# Reshaping a nanobody against the endoribonuclease YoeB

A tyrosine stands out at this site on the bacterial endoribonuclease YoeB. It sits on a strand, beside helices that mix leucine and valine with charged lysine and glutamate. The binder is a nanobody that approaches this surface with its CDR2 and CDR3 loops.

Target sequence: MWKVEYTKQAVKDLEKIKQASLTSSVKGLVEILKVNPYQNPPPYEKLVGDLSGAYSRRINIKHRLVYSIDKDKRYVRILRMWTHYE

Starting nanobody: QVQLQESGGGLVQAGGSLRLSCAASGGVSRLLIMAWFRQAPGKAREFAAGILIILDTKDYEDSVKGRFTISRDNAKNTMYLQMNSLKPEDTAVYYCAAALPSPSIIVFGEKFYSYWGKGTQVTVSS

Residues are numbered sequentially along each chain, without an antibody numbering scheme. Every structure here is computed, and every effect on binding is estimated from the modelled interface rather than measured. Each mutant is made from, and compared with, the best design so far, called the baseline.

## 1. P103→R

With P103→R in CDR3, the nanobody is predicted to bind much more tightly. Proline makes a backbone-to-backbone hydrogen bond with target K8, whereas arginine only grazes K8 and V11. Nearby, binder S104 gains contact with target T7 and binder I106 with target E5, while binder P101 leaves target V11. Removing the rigid proline may let the loop settle along the strand. This mutant becomes the baseline.

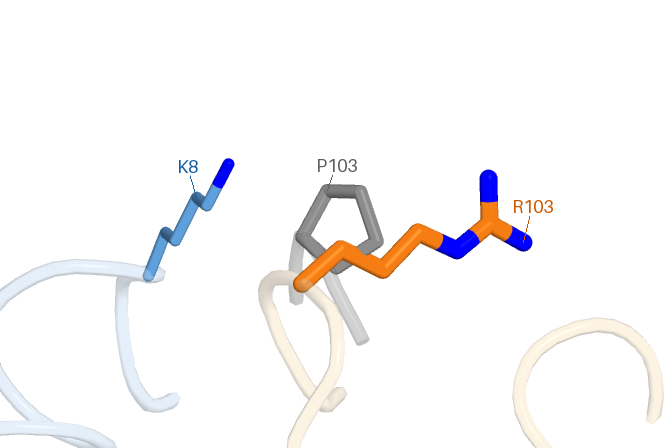
P103→R beside target K8, with the old side chain in gray, the new one in orange and the target residue in blue. Here and below, any dashes link polar atoms that lie close in one sampled model; the text goes by what most predictions agree on, which may be fewer bonds.

## 2. I54→Y

The CDR2 substitution I54→Y is predicted to impair binding. Isoleucine rests against L14 and K18 on a target helix, while tyrosine keeps L14 but trades K18 for E15. A compact aliphatic group probably suits the leucine and the lysine's hydrocarbon stem better than a large ring does. The baseline keeps I54.

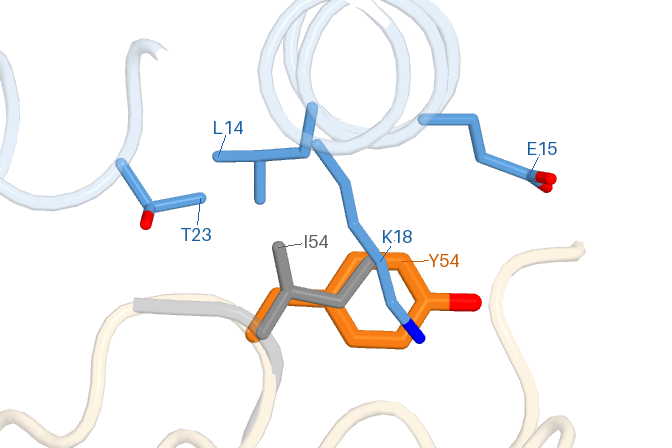
I54→Y with target L14, E15, K18 and T23.

## 3. S104→T

S104→T, in CDR3, gives a poorer predicted binder. Serine sits against target T7, but threonine makes only glancing contact with Y6, T7 and K8. Its extra methyl group branches close to the backbone and may keep the loop from lying snugly, so serine stays.

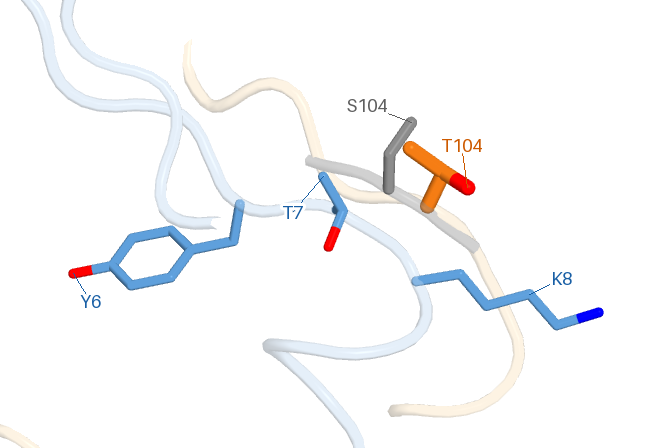
S104→T alongside target Y6, T7 and K8.

## 4. I106→V

The predicted effect of I106→V in CDR3 is positive. Valine preserves the contact with target E5 and adds one with Y75, both strand residues. Being one carbon smaller, it may fit more closely while retaining the branched shape that favors an extended backbone. V106 joins R103 in the baseline.

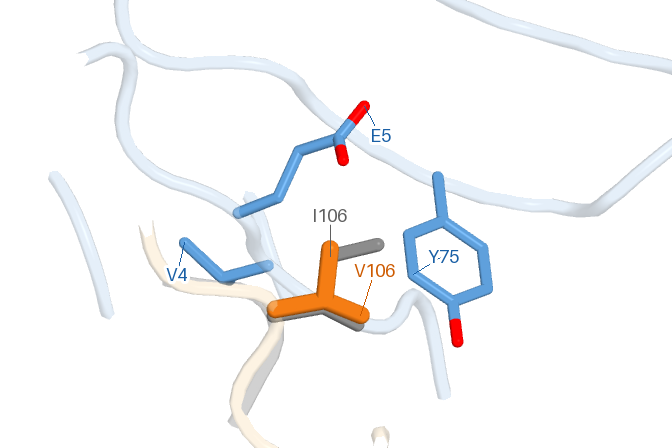
I106→V near target V4, E5 and Y75.

## 5. F108→S

F108→S, further along CDR3, is predicted to be advantageous. Phenylalanine leans on target K3, which serine hardly reaches. New contacts appear in CDR2, where binder L52 meets target L14 and binder L55 meets target Y6. Losing the ring may allow better seating on that hydrophobic patch. S108 is carried forward.

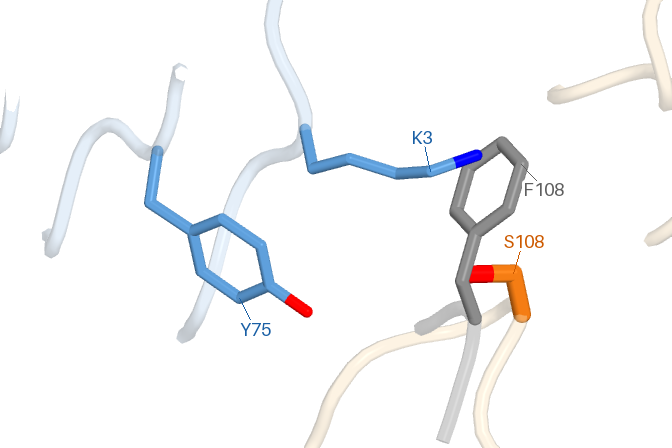
F108→S with target K3 and Y75.

## 6. D59→E

D59→E in CDR2 is predicted to be tolerated, with essentially no change in binding. Both acids form a salt bridge with target K34, whose flexible side chain can presumably accommodate either length. With nothing gained, the baseline retains aspartate.

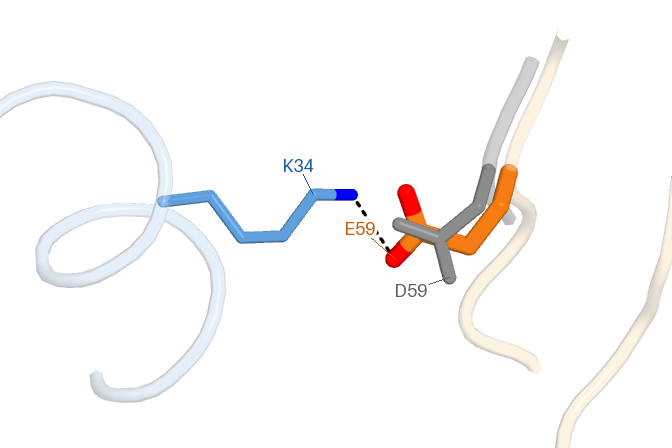
D59→E opposite target K34.

## 7. L52→I

The L52→I mutant is predicted to bind more weakly. Leucine at this CDR2 position spans target Y6 and L14, but isoleucine reaches only Y6. The side chains are isomers of similar hydrophobicity, so the position of the branch is the likely cause. L52 remains.

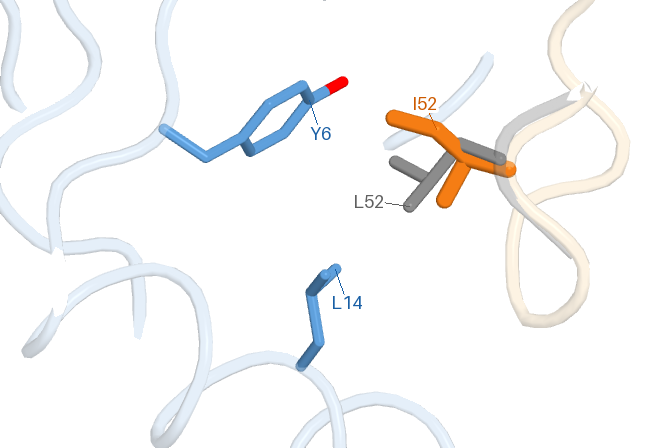
L52→I next to target Y6 and L14.

## 8. T57→W

T57→W in CDR2 is predicted to be highly damaging. Threonine lies against target K27, while tryptophan spreads over T23, V26, K27 and V30. Binder I54 also picks up target E15, and binder S104 gains packing and a hydrogen bond with target E5.

However, binder L55 loses target Y6 and V26, and binder D56 loses its backbone hydrogen bond to target K27. The bulky indole seems to displace interactions worth more than those it adds. T57 is kept.

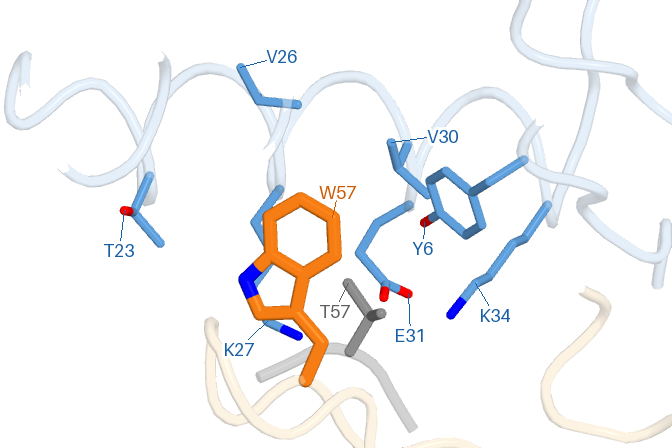
T57→W among target residues including Y6, T23, V26, K27 and V30.

## 9. I54→Y

On the baseline that now carries V106 and S108, I54→Y again has a negative predicted effect. This time tyrosine keeps both of isoleucine's target partners, L14 and K18, and adds E15, which also forms a salt bridge with binder R30. These contacts do not explain the decline. Isoleucine stays.

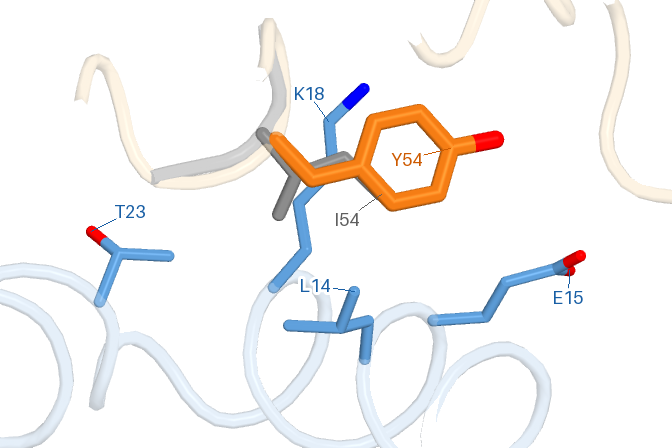
I54→Y on the updated baseline, with target L14, E15, K18 and T23.

## 10. I105→G

I105→G in CDR3 yields a far poorer predicted binder. Isoleucine nestles against target Y6, and their backbones share a hydrogen bond. With glycine, the complex cannot be modelled reliably. Glycine could in principle make the same bond, so lost packing and added flexibility are the likelier causes. I105 is retained.

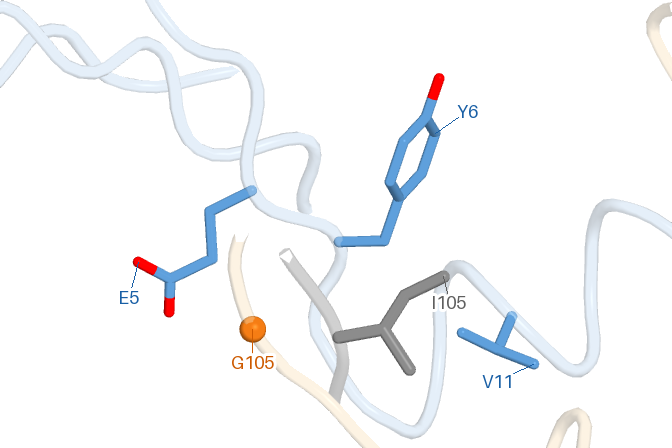
I105→G with target E5, Y6 and V11.

## 11. L55→H

L55→H is predicted to impair binding severely. This CDR2 leucine lies among target Y6, L14, T23 and V26, where the strand and helices meet. The histidine mutant has no dependable placement on the target, perhaps because a polar ring is costly to bury in such a nonpolar spot. The baseline is unchanged.

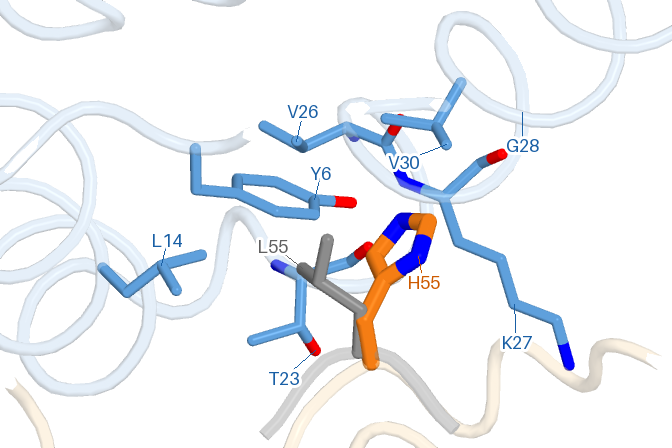
L55→H laid onto the baseline's pose, with nearby target residues including Y6, L14, T23 and V26.

## 12. R103→P

The CDR3 reversion R103→P is predicted to weaken binding. Proline restores the backbone hydrogen bond with target K8 in place of arginine's faint contacts with K8 and V11. As the first mutant suggests, that bond may not compensate for the constraint proline puts on the loop. R103 stays.

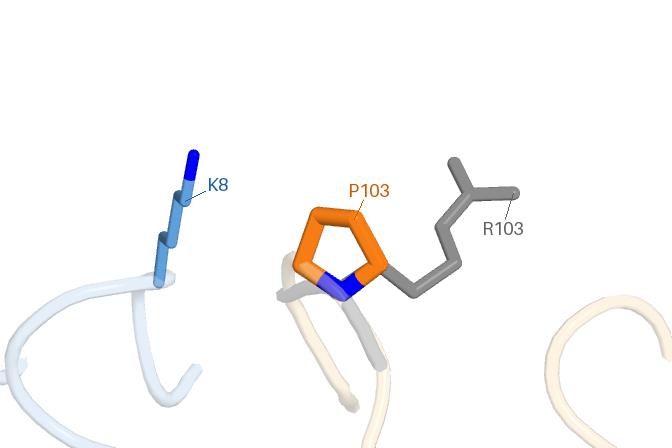
R103→P beside target K8.

## 13. R103→N

R103→N leaves predicted binding about where it is. Like arginine, asparagine merely skims target K8 and V11. Since a short, neutral residue does as well, the benefit at this position probably comes from removing proline rather than from arginine's charge or reach. The baseline keeps arginine.

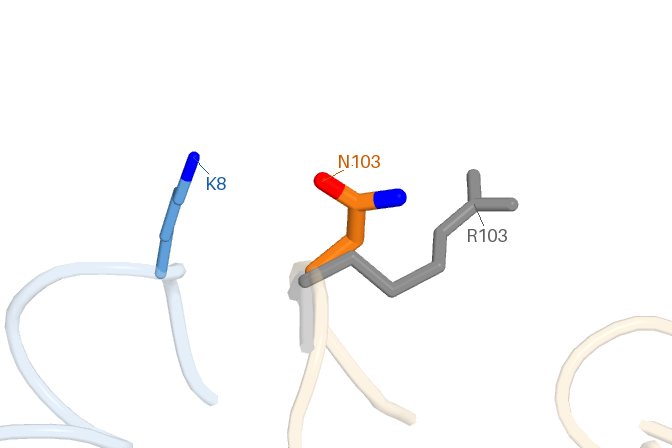
R103→N near target K8.

## 14. S104→G

The predicted effect of S104→G is neutral. Serine's contact with target T7 gives way to light brushes with Y6, T7, K8 and V11. Taken with the threonine mutant, this suggests that smallness matters more at this CDR3 position than a hydroxyl group does. Serine remains in place.

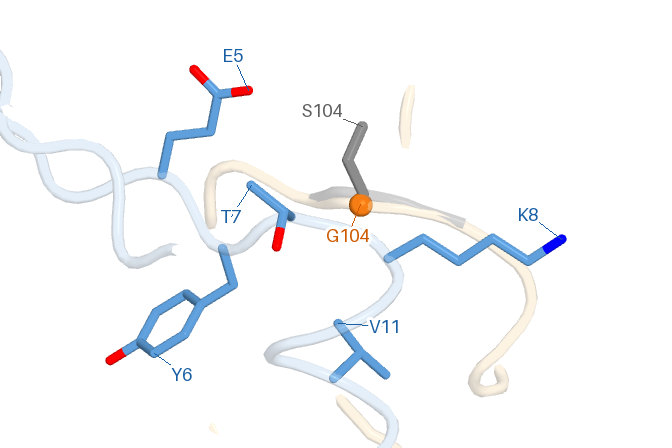
S104→G with target E5, Y6, T7, K8 and V11.

## 15. L55→K

With L55→K, the nanobody is predicted to bind far more weakly. Leucine engages target Y6, L14, T23 and V26, but no trustworthy arrangement emerges for the lysine mutant. Placing a positive charge in a hydrophobic patch, close to target K27, is a plausible cause. The substitution is dropped.

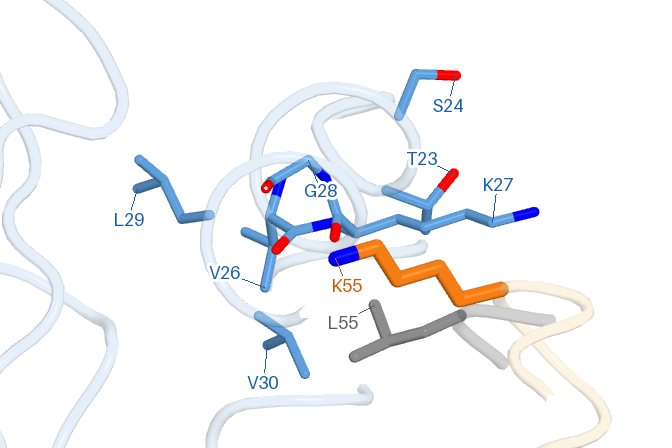
L55→K superimposed on the baseline's pose, with target residues including T23, V26, K27 and V30.

## 16. I54→Q

I54→Q has a strongly negative predicted effect. Isoleucine's packing against target L14 and K18 is replaced by marginal contact with L14, E15 and T23. A flexible, polar amide appears to be a poor replacement for a hydrophobic surface, and it fares worse than tyrosine, which still covers L14. I54 is kept.

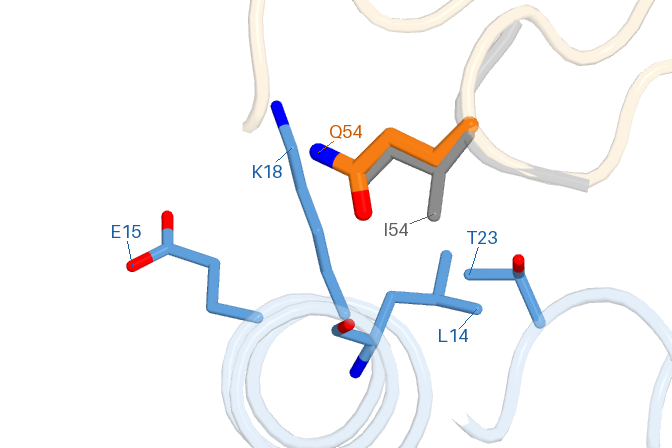
I54→Q facing target L14, E15, K18 and T23.

## 17. L52→W

L52→W is predicted to be very damaging. Leucine fits against target Y6 and L14, whereas the tryptophan mutant's position on the target is left uncertain. The indole is probably too large for the space. Together with the isoleucine mutant, this points to a need for the right shape as well as hydrophobicity. Leucine stays.

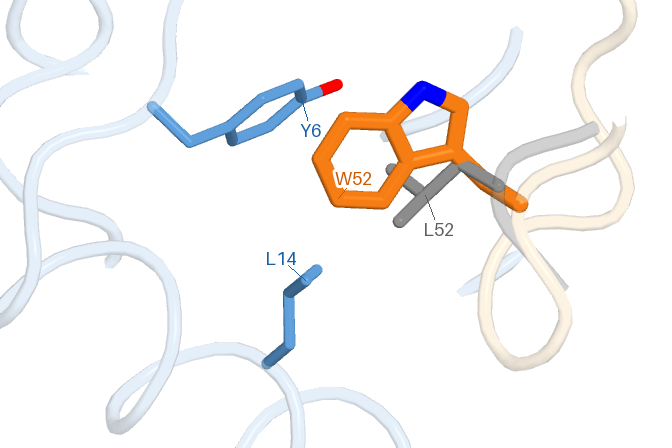
L52→W beside target Y6 and L14.

## 18. S108→E

S108→E in CDR3 is predicted to be tolerated, without any clear gain. Glutamate, like serine, stays at the fringe of target K3 and forms no salt bridge despite the opposite charges. Binder V106 regains its contact with target Y75, which has lapsed in the baseline, to little apparent effect. S108 is retained.

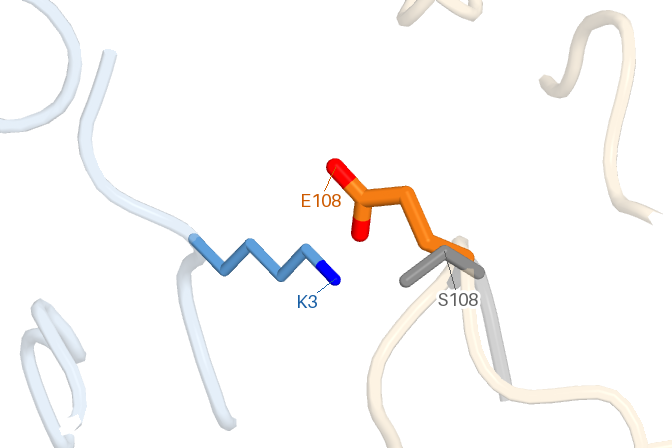
S108→E near target K3.

## 19. L55→Y

L55→Y produces a much poorer predicted binder. The modelling finds no convincing way to seat this mutant, so there are no new contacts to compare with leucine's hold on target Y6, L14, T23 and V26. Tyrosine, histidine and lysine are all longer or bulkier than leucine and carry polar groups, which suggests that this hollow prefers a compact aliphatic residue. L55 remains.

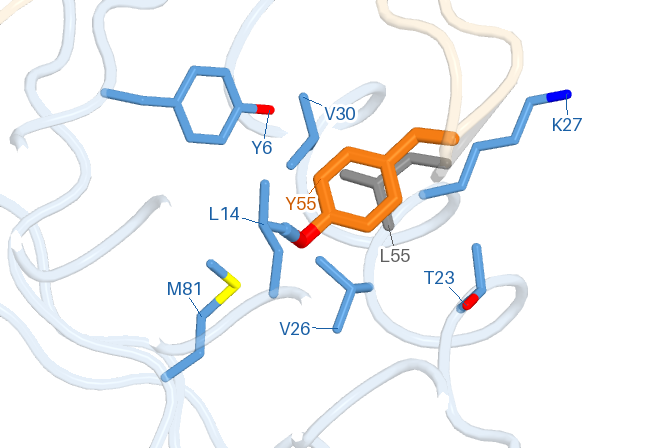
L55→Y laid onto the baseline's pose, among target residues including Y6, L14, T23, V26 and M81.

## The resulting design

The best design overall carries P103→R + I106→V + F108→S, all in CDR3. It is predicted to bind much more tightly than the starting nanobody, and its interface is modelled with confidence.

Final sequence: QVQLQESGGGLVQAGGSLRLSCAASGGVSRLLIMAWFRQAPGKAREFAAGILIILDTKDYEDSVKGRFTISRDNAKNTMYLQMNSLKPEDTAVYYCAAALPSRSIVVSGEKFYSYWGKGTQVTVSS

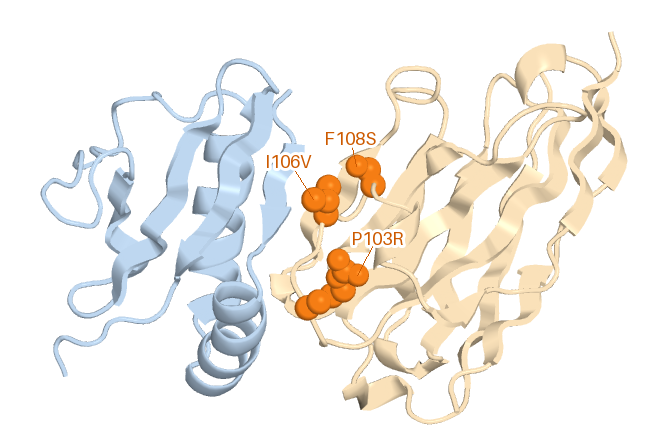
The whole final complex, with the target in pale blue, the binder in pale orange and the side chains that differ from the start as orange spheres.

## What YoeB wants from a binder

The predictions favor a closely fitted aliphatic cluster in CDR2. Binder L52 and L55 share target Y6 and L14, with L55 extending to T23 and V26, while binder I54 covers target L14 and K18. Every replacement tried in this cluster, whether aromatic, polar, charged or merely isomeric, is predicted to impair binding.

Beside the cluster, the modelled interface pairs acids with lysines: binder D56 with target K27, and either aspartate or glutamate at binder position 59 with target K34. Binder K58 adds a backbone hydrogen bond to target K34, and L32 in CDR1 rests on target V11, although no mutant tests D56, K58 or L32. At binder position 57, threonine is strongly favored over tryptophan.

In CDR3, the predictions favor a loop that lies along the target strand, with binder I105 holding target Y6 through both packing and a backbone hydrogen bond. Around that anchor, they prefer arginine or asparagine to proline at 103, serine or glycine to threonine at 104, valine to isoleucine at 106, and serine or glutamate to phenylalanine at 108. Across the site, they argue against stripping away the hydrophobic anchors, and against adding bulk simply to touch more of the target.